# Tuning an antibody against a DUF6906 protein

The target is a DUF6906 domain-containing protein, possibly just one domain of it. Its site is a helical stretch and the adjoining loop, with a nearby strand. The binder is an antibody Fv, numbered sequentially along each chain. All structures and binding changes here are computed, not measured.

Target sequence: MHQKKGVRRIKNGKNPTLKQKMFMRSQGLRPENWLVIKDTANTMEVVSRASLHKVGGKPVIRKLKK

Starting antibody: VH: QVQLQQSGPELEKPGASVKISCKASGYTFAFYIMNWVKQSHGKSLEWIGLIIPLFDTPSYNQKFRGKATLTVDKSSSTAYMDLLSLTSEDSAVYFCARQGDGEIGYDYWGSGTPVTVSS VL: DIELTQSPAIMSASPGEKVTMTCSASSSVDYIHWYQQKSGTSPKRWIYDTNKLASGVPGRFSGSGSGNSYSLTISSVEAEDDATYYCQQNDYYSRTFGSGTKVEIK

Structure prediction before any mutation:
Amino acid sequence: MHQKKGVRRIKNGKNPTLKQKMFMRSQGLRPENWLVIKDTANTMEVVSRASLHKVGGKPVIRKLKK
Amino acid sequence: QVQLQQSGPELEKPGASVKISCKASGYTFAFYIMNWVKQSHGKSLEWIGLIIPLFDTPSYNQKFRGKATLTVDKSSSTAYMDLLSLTSEDSAVYFCARQGDGEIGYDYWGSGTPVTVSS
Amino acid sequence: DIELTQSPAIMSASPGEKVTMTCSASSSVDYIHWYQQKSGTSPKRWIYDTNKLASGVPGRFSGSGSGNSYSLTISSVEAEDDATYYCQQNDYYSRTFGSGTKVEIK
Repeated sequence: MHQKKGVRRIKNGKNPTLKQKMFMRSQGLRPENWLVIKDTANTMEVVSRASLHKVGGKPVIRKLKK
Repeated sequence: QVQLQQSGPELEKPGASVKISCKASGYTFAFYIMNWVKQSHGKSLEWIGLIIPLFDTPSYNQKFRGKATLTVDKSSSTAYMDLLSLTSEDSAVYFCARQGDGEIGYDYWGSGTPVTVSS
Repeated sequence: DIELTQSPAIMSASPGEKVTMTCSASSSVDYIHWYQQKSGTSPKRWIYDTNKLASGVPGRFSGSGSGNSYSLTISSVEAEDDATYYCQQNDYYSRTFGSGTKVEIK
């Protein structure tokens, strides 16, 4: 069940807004390499763009605490 | 030319507070993350925290929560760090450091502000 | 926190020698940044993103590594290279510096 929700969020990953880009940079990430899959008051979940394009590879996800 | 000019040396007694300034010039202040770093005994470097000036949003190293407060004044392109309840362990040189454009390292460092806490 | 262990803590070299210093991370990191600090001055960005030289850094400097193991190499040291070199990582939950490698030129 949770795996199904996770796959749907990854599939619906979005380009970060300016605020999200600045937060990613503050957390040591390069915003051009990541898509936002969930953004709440407490956390942001992001997926590596490169990992989404690899055949047979698994998405690389990071969960950033605010 | 990017420059980060810090306020001068501070000499304080235990229990006091200090406010250190870091005035930025040569770039658009609001769009670059400002970090603060403590250097003890001319060697050990510790990250204190950062602030995102555009959104006035600080983030702290857990070790410095309650010790340091980070603020900005965008109209004067100045970042501030308040150090509270000073002890001798707070004696160090404090640097502001700008996070570089498109990278996660620090591309420009301030002049440094020595803080000496003596009884 | 990710600990960065720099080795050696102090090294001596004569002009023209090749020197290599290391930065070992307790957990895998994506990038290591290097700063040069001369006595009484602020650190300067030296090598960023593991292997990219900052503007004005001489070509005798190089950086390499991945995962847990990184290095800074000076192919032929010069007197002006007398300084302390710090590595840094800036991962999303942890931001740490190594303890430094002091290079003394004879």

At the outset, heavy-chain I33, L50, I52, L54 and F55 cover the target's helical face at L18, K19, M22, R25 and S26. The heavy-chain CDR-H3 loop reaches target R25 and G28, while the light chain meets target S26, Q27, R30 and the stretch from R62 to L64. Each mutant is built on the running best and compared with it.

## 1. What does heavy-chain L54E + light-chain Y92V + R95H do?

The trio is predicted to diminish binding sharply. Heavy-chain L54 rested on target L18, light-chain Y92 met target Q27 and R62, and light-chain R95 hydrogen-bonded to the target S26 backbone. The mutant has no reliable pose, so the cause is uncertain, though a charge beside leucine and a shorter hydrogen-bond donor are both plausible liabilities.

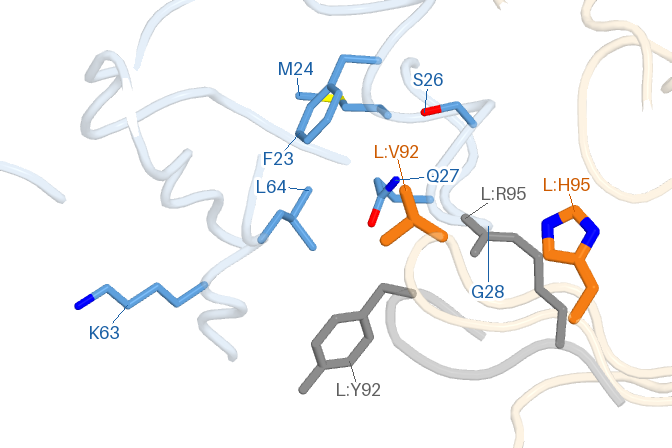
Light-chain Y92V + R95H overlaid on the earlier pose near target S26, Q27 and G28, with old side chains gray, new ones orange and target residues blue. In every panel, a dashed line is a polar contact in that particular model; a bond that most other predictions lack is treated as absent in the text.

## 2. How does heavy-chain E103T fare?

Predicted binding is about the same, and the change is not kept. The CDR-H3 glutamate only grazed target R25 and R30, and threonine still brushes R30. The negative charge apparently contributes little in this design.

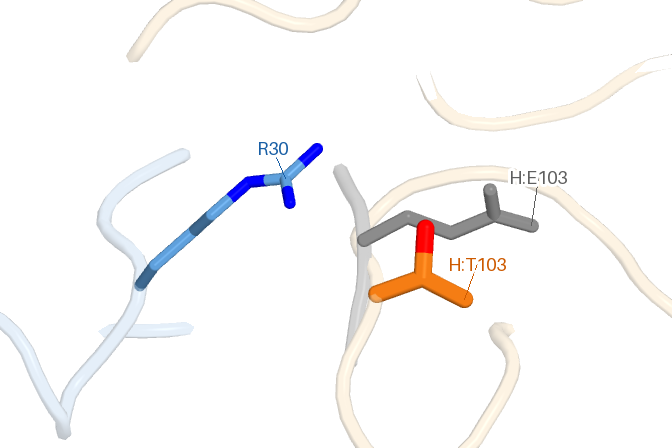
Heavy-chain E103T beside target R30.

## 3. What comes of heavy-chain I52G + light-chain D49Y + Y92F?

This mutant is a far poorer predicted binder. Glycine removes the heavy-chain side chain that lay against target M22 and S26, and tyrosine cannot make light-chain D49's salt bridge to target R30. Either loss could outweigh removing light-chain Y92's hydroxyl, but without a trustworthy pose that remains an inference.

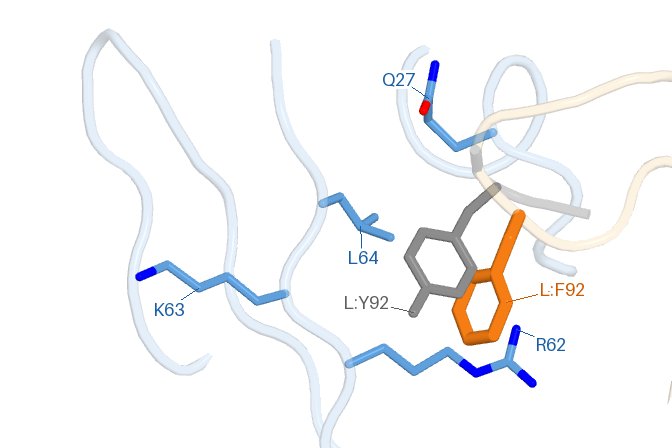
Light-chain Y92F overlaid on the earlier pose near target Q27, R62, K63 and L64.

## 4. What about heavy-chain Y32H + G100D + D101N?

Together they are predicted to boost binding, and the mutant becomes the running best. Heavy-chain position 32 makes no lasting target contact either way, and position 100 loses its backbone hydrogen bond to target R25. However, heavy-chain N101 settles against R25, which the aspartate only skimmed.

Heavy-chain E103 also gains a backbone hydrogen bond to target R30, and heavy-chain I104 now leans on that arginine. CDR-H3 seems to fit more closely, though no single change can take the credit.

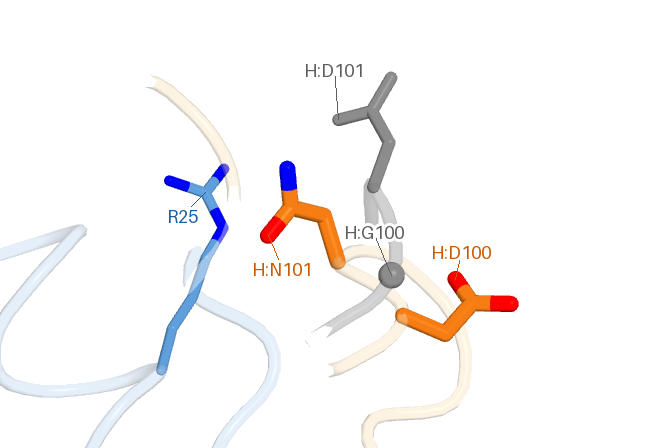
Heavy-chain G100D + D101N beside target R25.

## 5. What happens with heavy-chain G105S?

The serine mutant is a better predicted binder and takes over as the running best. Neither residue touches the target consistently, so contacts do not explain the gain. Serine is less flexible than glycine and may help hold CDR-H3 in shape.

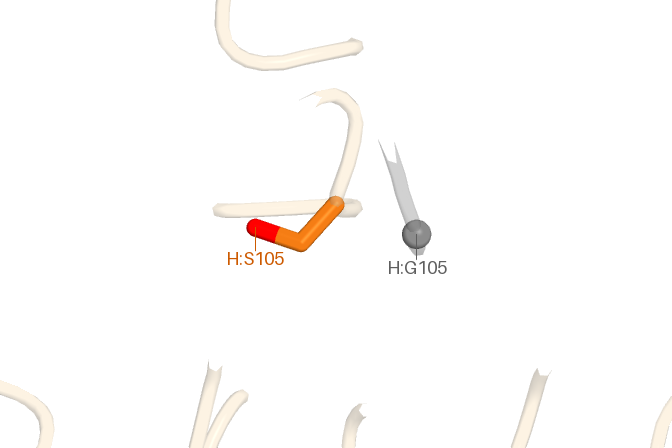
Heavy-chain G105S, with no target residue close enough to draw.

## 6. How does heavy-chain N101I compare?

It is predicted to diminish binding greatly. The asparagine both lay against target R25 and hydrogen-bonded to it through its own backbone, while isoleucine keeps only the bond. Heavy-chain E103 also trades its backbone hydrogen bond to target R30 for a salt bridge. A branched, oily side chain may disturb the loop's fit, and the new charge pair evidently does not compensate.

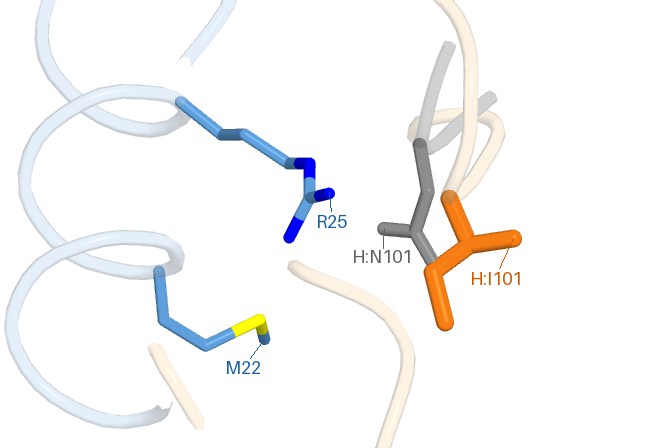
Heavy-chain N101I near target M22 and R25.

## 7. What does light-chain Y31F + D49W do?

The pair makes a much poorer predicted binder. Light-chain Y31 lay against target R30, but phenylalanine loses steady contact. Tryptophan at light-chain 49 does reach R30, at the cost of the salt bridge, and the backbone hydrogen bond to R30 shifts from heavy-chain E103 to G102. This arginine seems to prefer its original polar partners, although the two changes cannot be separated.

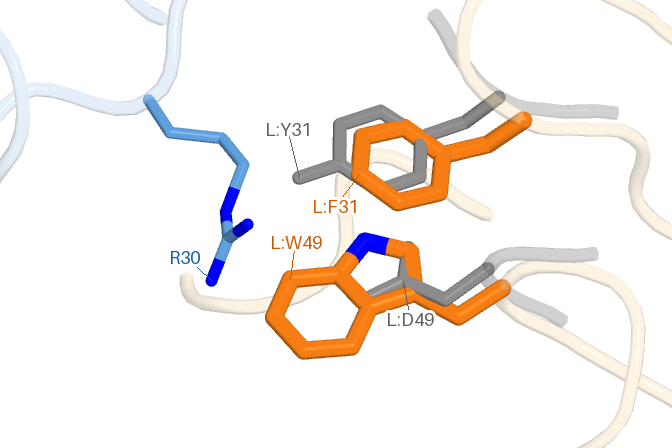
Light-chain Y31F + D49W around target R30.

## 8. What follows from heavy-chain F55D + Q99Y + light-chain R95Y?

The combination is predicted to diminish binding severely. Heavy-chain F55 covered target K19 and M22, while heavy-chain Q99 and light-chain R95 hydrogen-bonded to the target backbone at R25, the latter also at S26. No dependable pose emerges. Bulky tyrosines may be unable to reproduce those bonds, and aspartate offers little nonpolar surface.

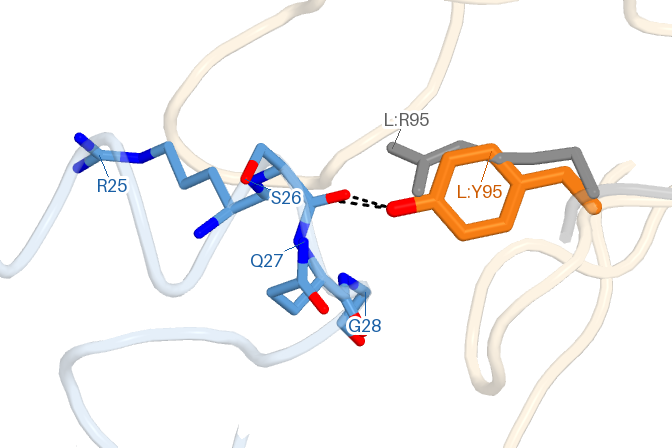
Light-chain R95Y near target R25, S26, Q27 and G28.

## 9. How does heavy-chain N101D + G102P + light-chain Y31T fare?

This is a far poorer predicted binder. Heavy-chain N101 sat against target R25, heavy-chain G102 skirted target R30 and E32, and light-chain Y31 supported R30. The mutant cannot be placed with confidence. Proline may force CDR-H3 out of shape, and threonine lacks tyrosine's reach, so the restored aspartate need not be responsible.

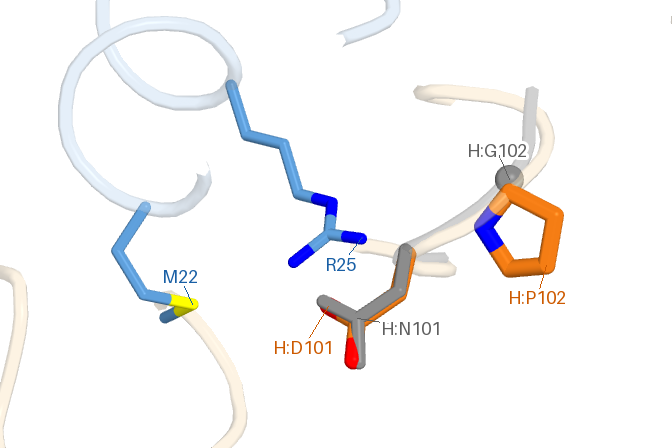
Heavy-chain N101D + G102P near target M22 and R25.

## 10. What about heavy-chain F55L?

Predicted binding is essentially unchanged, so the running best stays. Leucine keeps phenylalanine's contact with target K19 but gives up M22. A smaller hydrophobic side chain seems sufficient here, perhaps because heavy-chain I33 and I52 already cover the methionine.

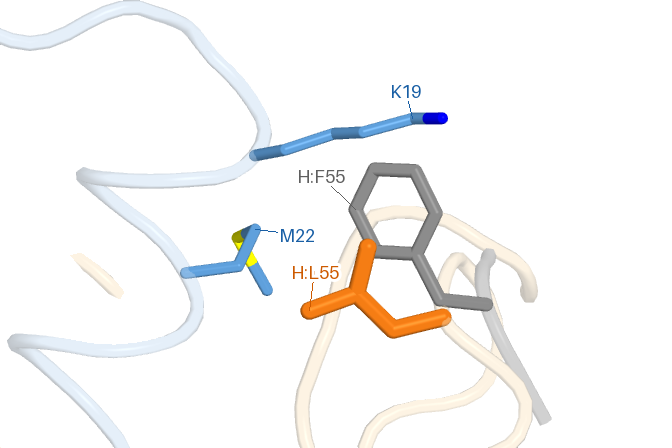
Heavy-chain F55L near target K19 and M22.

## 11. What comes of heavy-chain I52Y + light-chain D49Y + Y93T?

These changes are predicted to diminish binding steeply, and they yield no convincing pose. Tyrosine may crowd target M22 and S26, where heavy-chain I52 fitted, and light-chain 49 again loses the charge that paired with target R30. Light-chain Y93 only brushed target Q27 in the running best, making it a less obvious suspect.

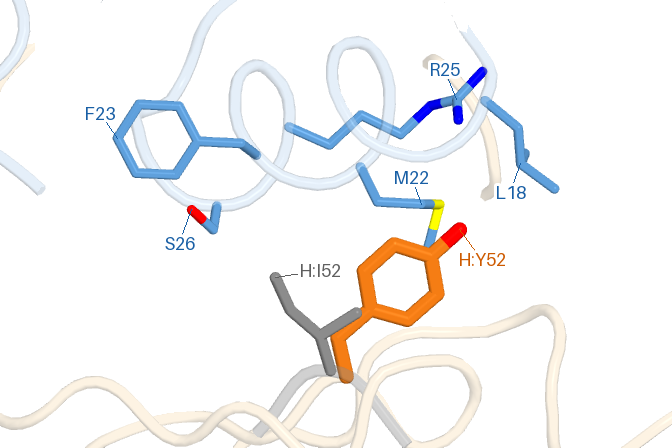
Heavy-chain I52Y overlaid on the earlier pose near target L18, M22, F23, R25 and S26.

## 12. What happens with heavy-chain F55L + I104L?

The pair is predicted to boost binding and becomes the running best. Heavy-chain L55 again touches only target K19. Heavy-chain L104 keeps the isoleucine's contacts with target R25, G28 and R30 and adds L29. Since F55L alone was neutral, I104L is the likely source of the gain: leucine branches farther from the backbone and may follow the target loop better.

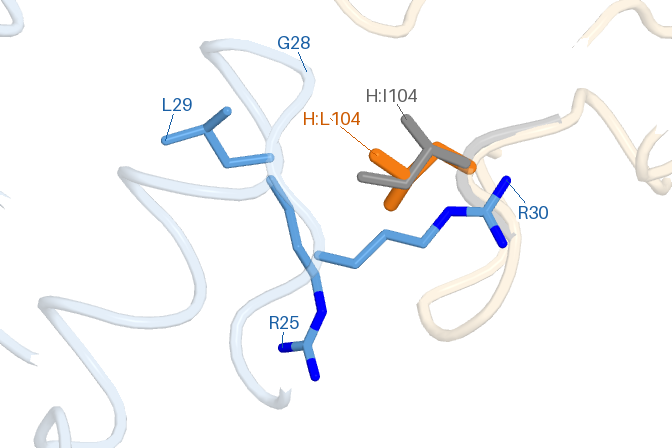
Heavy-chain I104L beside target R25, G28, L29 and R30.

## 13. How does heavy-chain I52Q + light-chain N90S + Y92L compare?

It is a much poorer predicted binder, and its pose is uncertain. Light-chain N90 had only a glancing contact with target G28, as did light-chain Y92 with target Q27, G28 and R62. A polar glutamine in place of heavy-chain I52, against target M22 and S26, may be the problem, though the light-chain changes could also reshape CDR-L3.

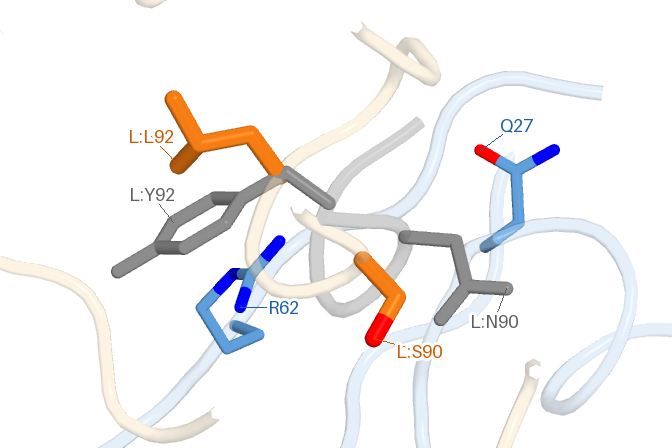
Light-chain N90S + Y92L overlaid on the earlier pose near target Q27 and R62.

## 14. What does light-chain D91V + S94P do?

Predicted binding holds roughly level, and neither change is kept. Light-chain 91 still only skims target Q27 and G28, exchanging a faint touch on L29 for one on R62. Light-chain 94 has no steady target contact before or after. Light-chain Y31 gains a hydrogen bond to the target G28 backbone, with no clear net benefit.

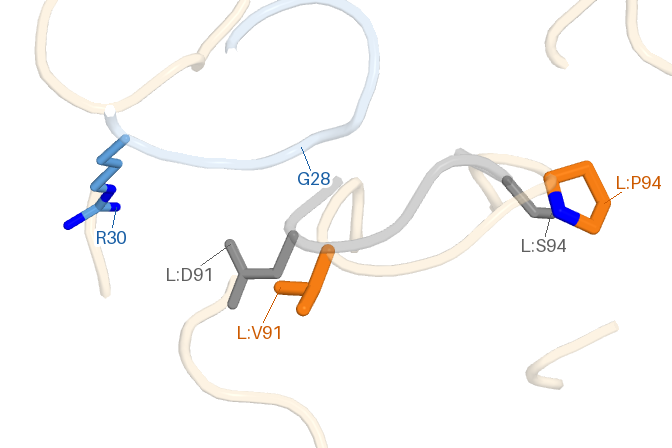
Light-chain D91V + S94P near target G28 and R30.

## 15. What follows from heavy-chain I33R + Q99G + light-chain Y31S?

The trio is predicted to diminish binding drastically, leaving no credible pose to inspect. Heavy-chain I33 nestled against target M22, R25 and S26, where a long, positive arginine might clash or repel R25. Glycine removes heavy-chain Q99's hydrogen bond to the R25 backbone, and serine removes the light-chain ring beside target R30. Any of these could contribute.

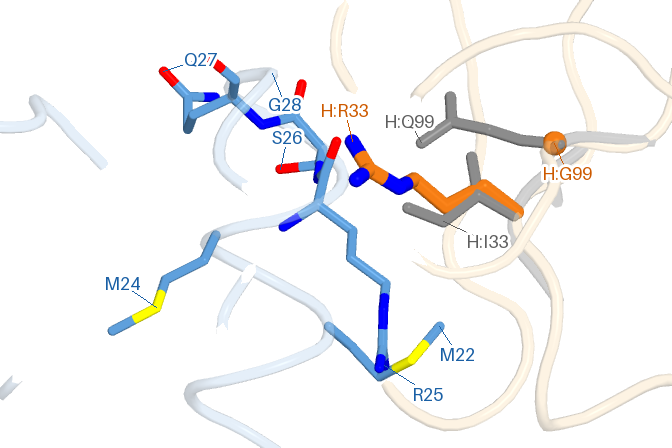
Heavy-chain I33R + Q99G overlaid on the earlier pose near target M22, R25 and S26.

## What does this target want from a binder?

The best design comes from mutant 12 and carries heavy-chain Y32H + F55L + G100D + D101N + I104L + G105S, with the light chain unchanged. It is a far better predicted binder than the start, and its interface is modelled with confidence.

Final antibody: VH: QVQLQQSGPELEKPGASVKISCKASGYTFAFHIMNWVKQSHGKSLEWIGLIIPLLDTPSYNQKFRGKATLTVDKSSSTAYMDLLSLTSEDSAVYFCARQDNGELSYDYWGSGTPVTVSS VL: DIELTQSPAIMSASPGEKVTMTCSASSSVDYIHWYQQKSGTSPKRWIYDTNKLASGVPGRFSGSGSGNSYSLTISSVEAEDDATYYCQQNDYYSRTFGSGTKVEIK

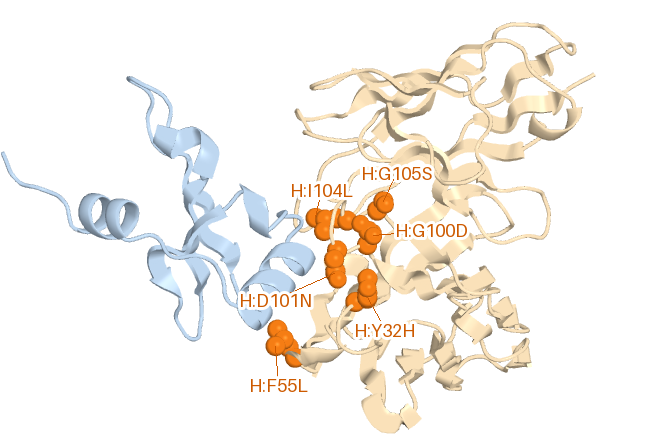
The final complex, with the target pale blue, the binder pale orange and side chains that differ from the start shown as orange spheres.

The predictions favor hydrophobic cover for the target helix. Heavy-chain I33, L50 and I52 supply it around target M22 and S26, and heavy-chain L54 meets target L18. At heavy-chain 55, either leucine or phenylalanine serves against target K19.

They also favor keeping the hydrogen-bond donors that reach the target backbone at R25 and S26: heavy-chain Q99 and light-chain R95. Target R30 is held by the charge of light-chain D49, the ring of light-chain Y31 and the backbone of heavy-chain E103. Support for keeping these helix and polar contacts comes from combined changes, so individual contributions remain uncertain.

The predicted gains all involve CDR-H3, where the favored residues are heavy-chain N101 against target R25, L104 along the target loop and S105 away from direct contact. Avoid isoleucine at heavy-chain 101, and be wary of putting charge into the hydrophobic patch, replacing heavy-chain I52, or trading the salt bridge to target R30 for an aromatic ring.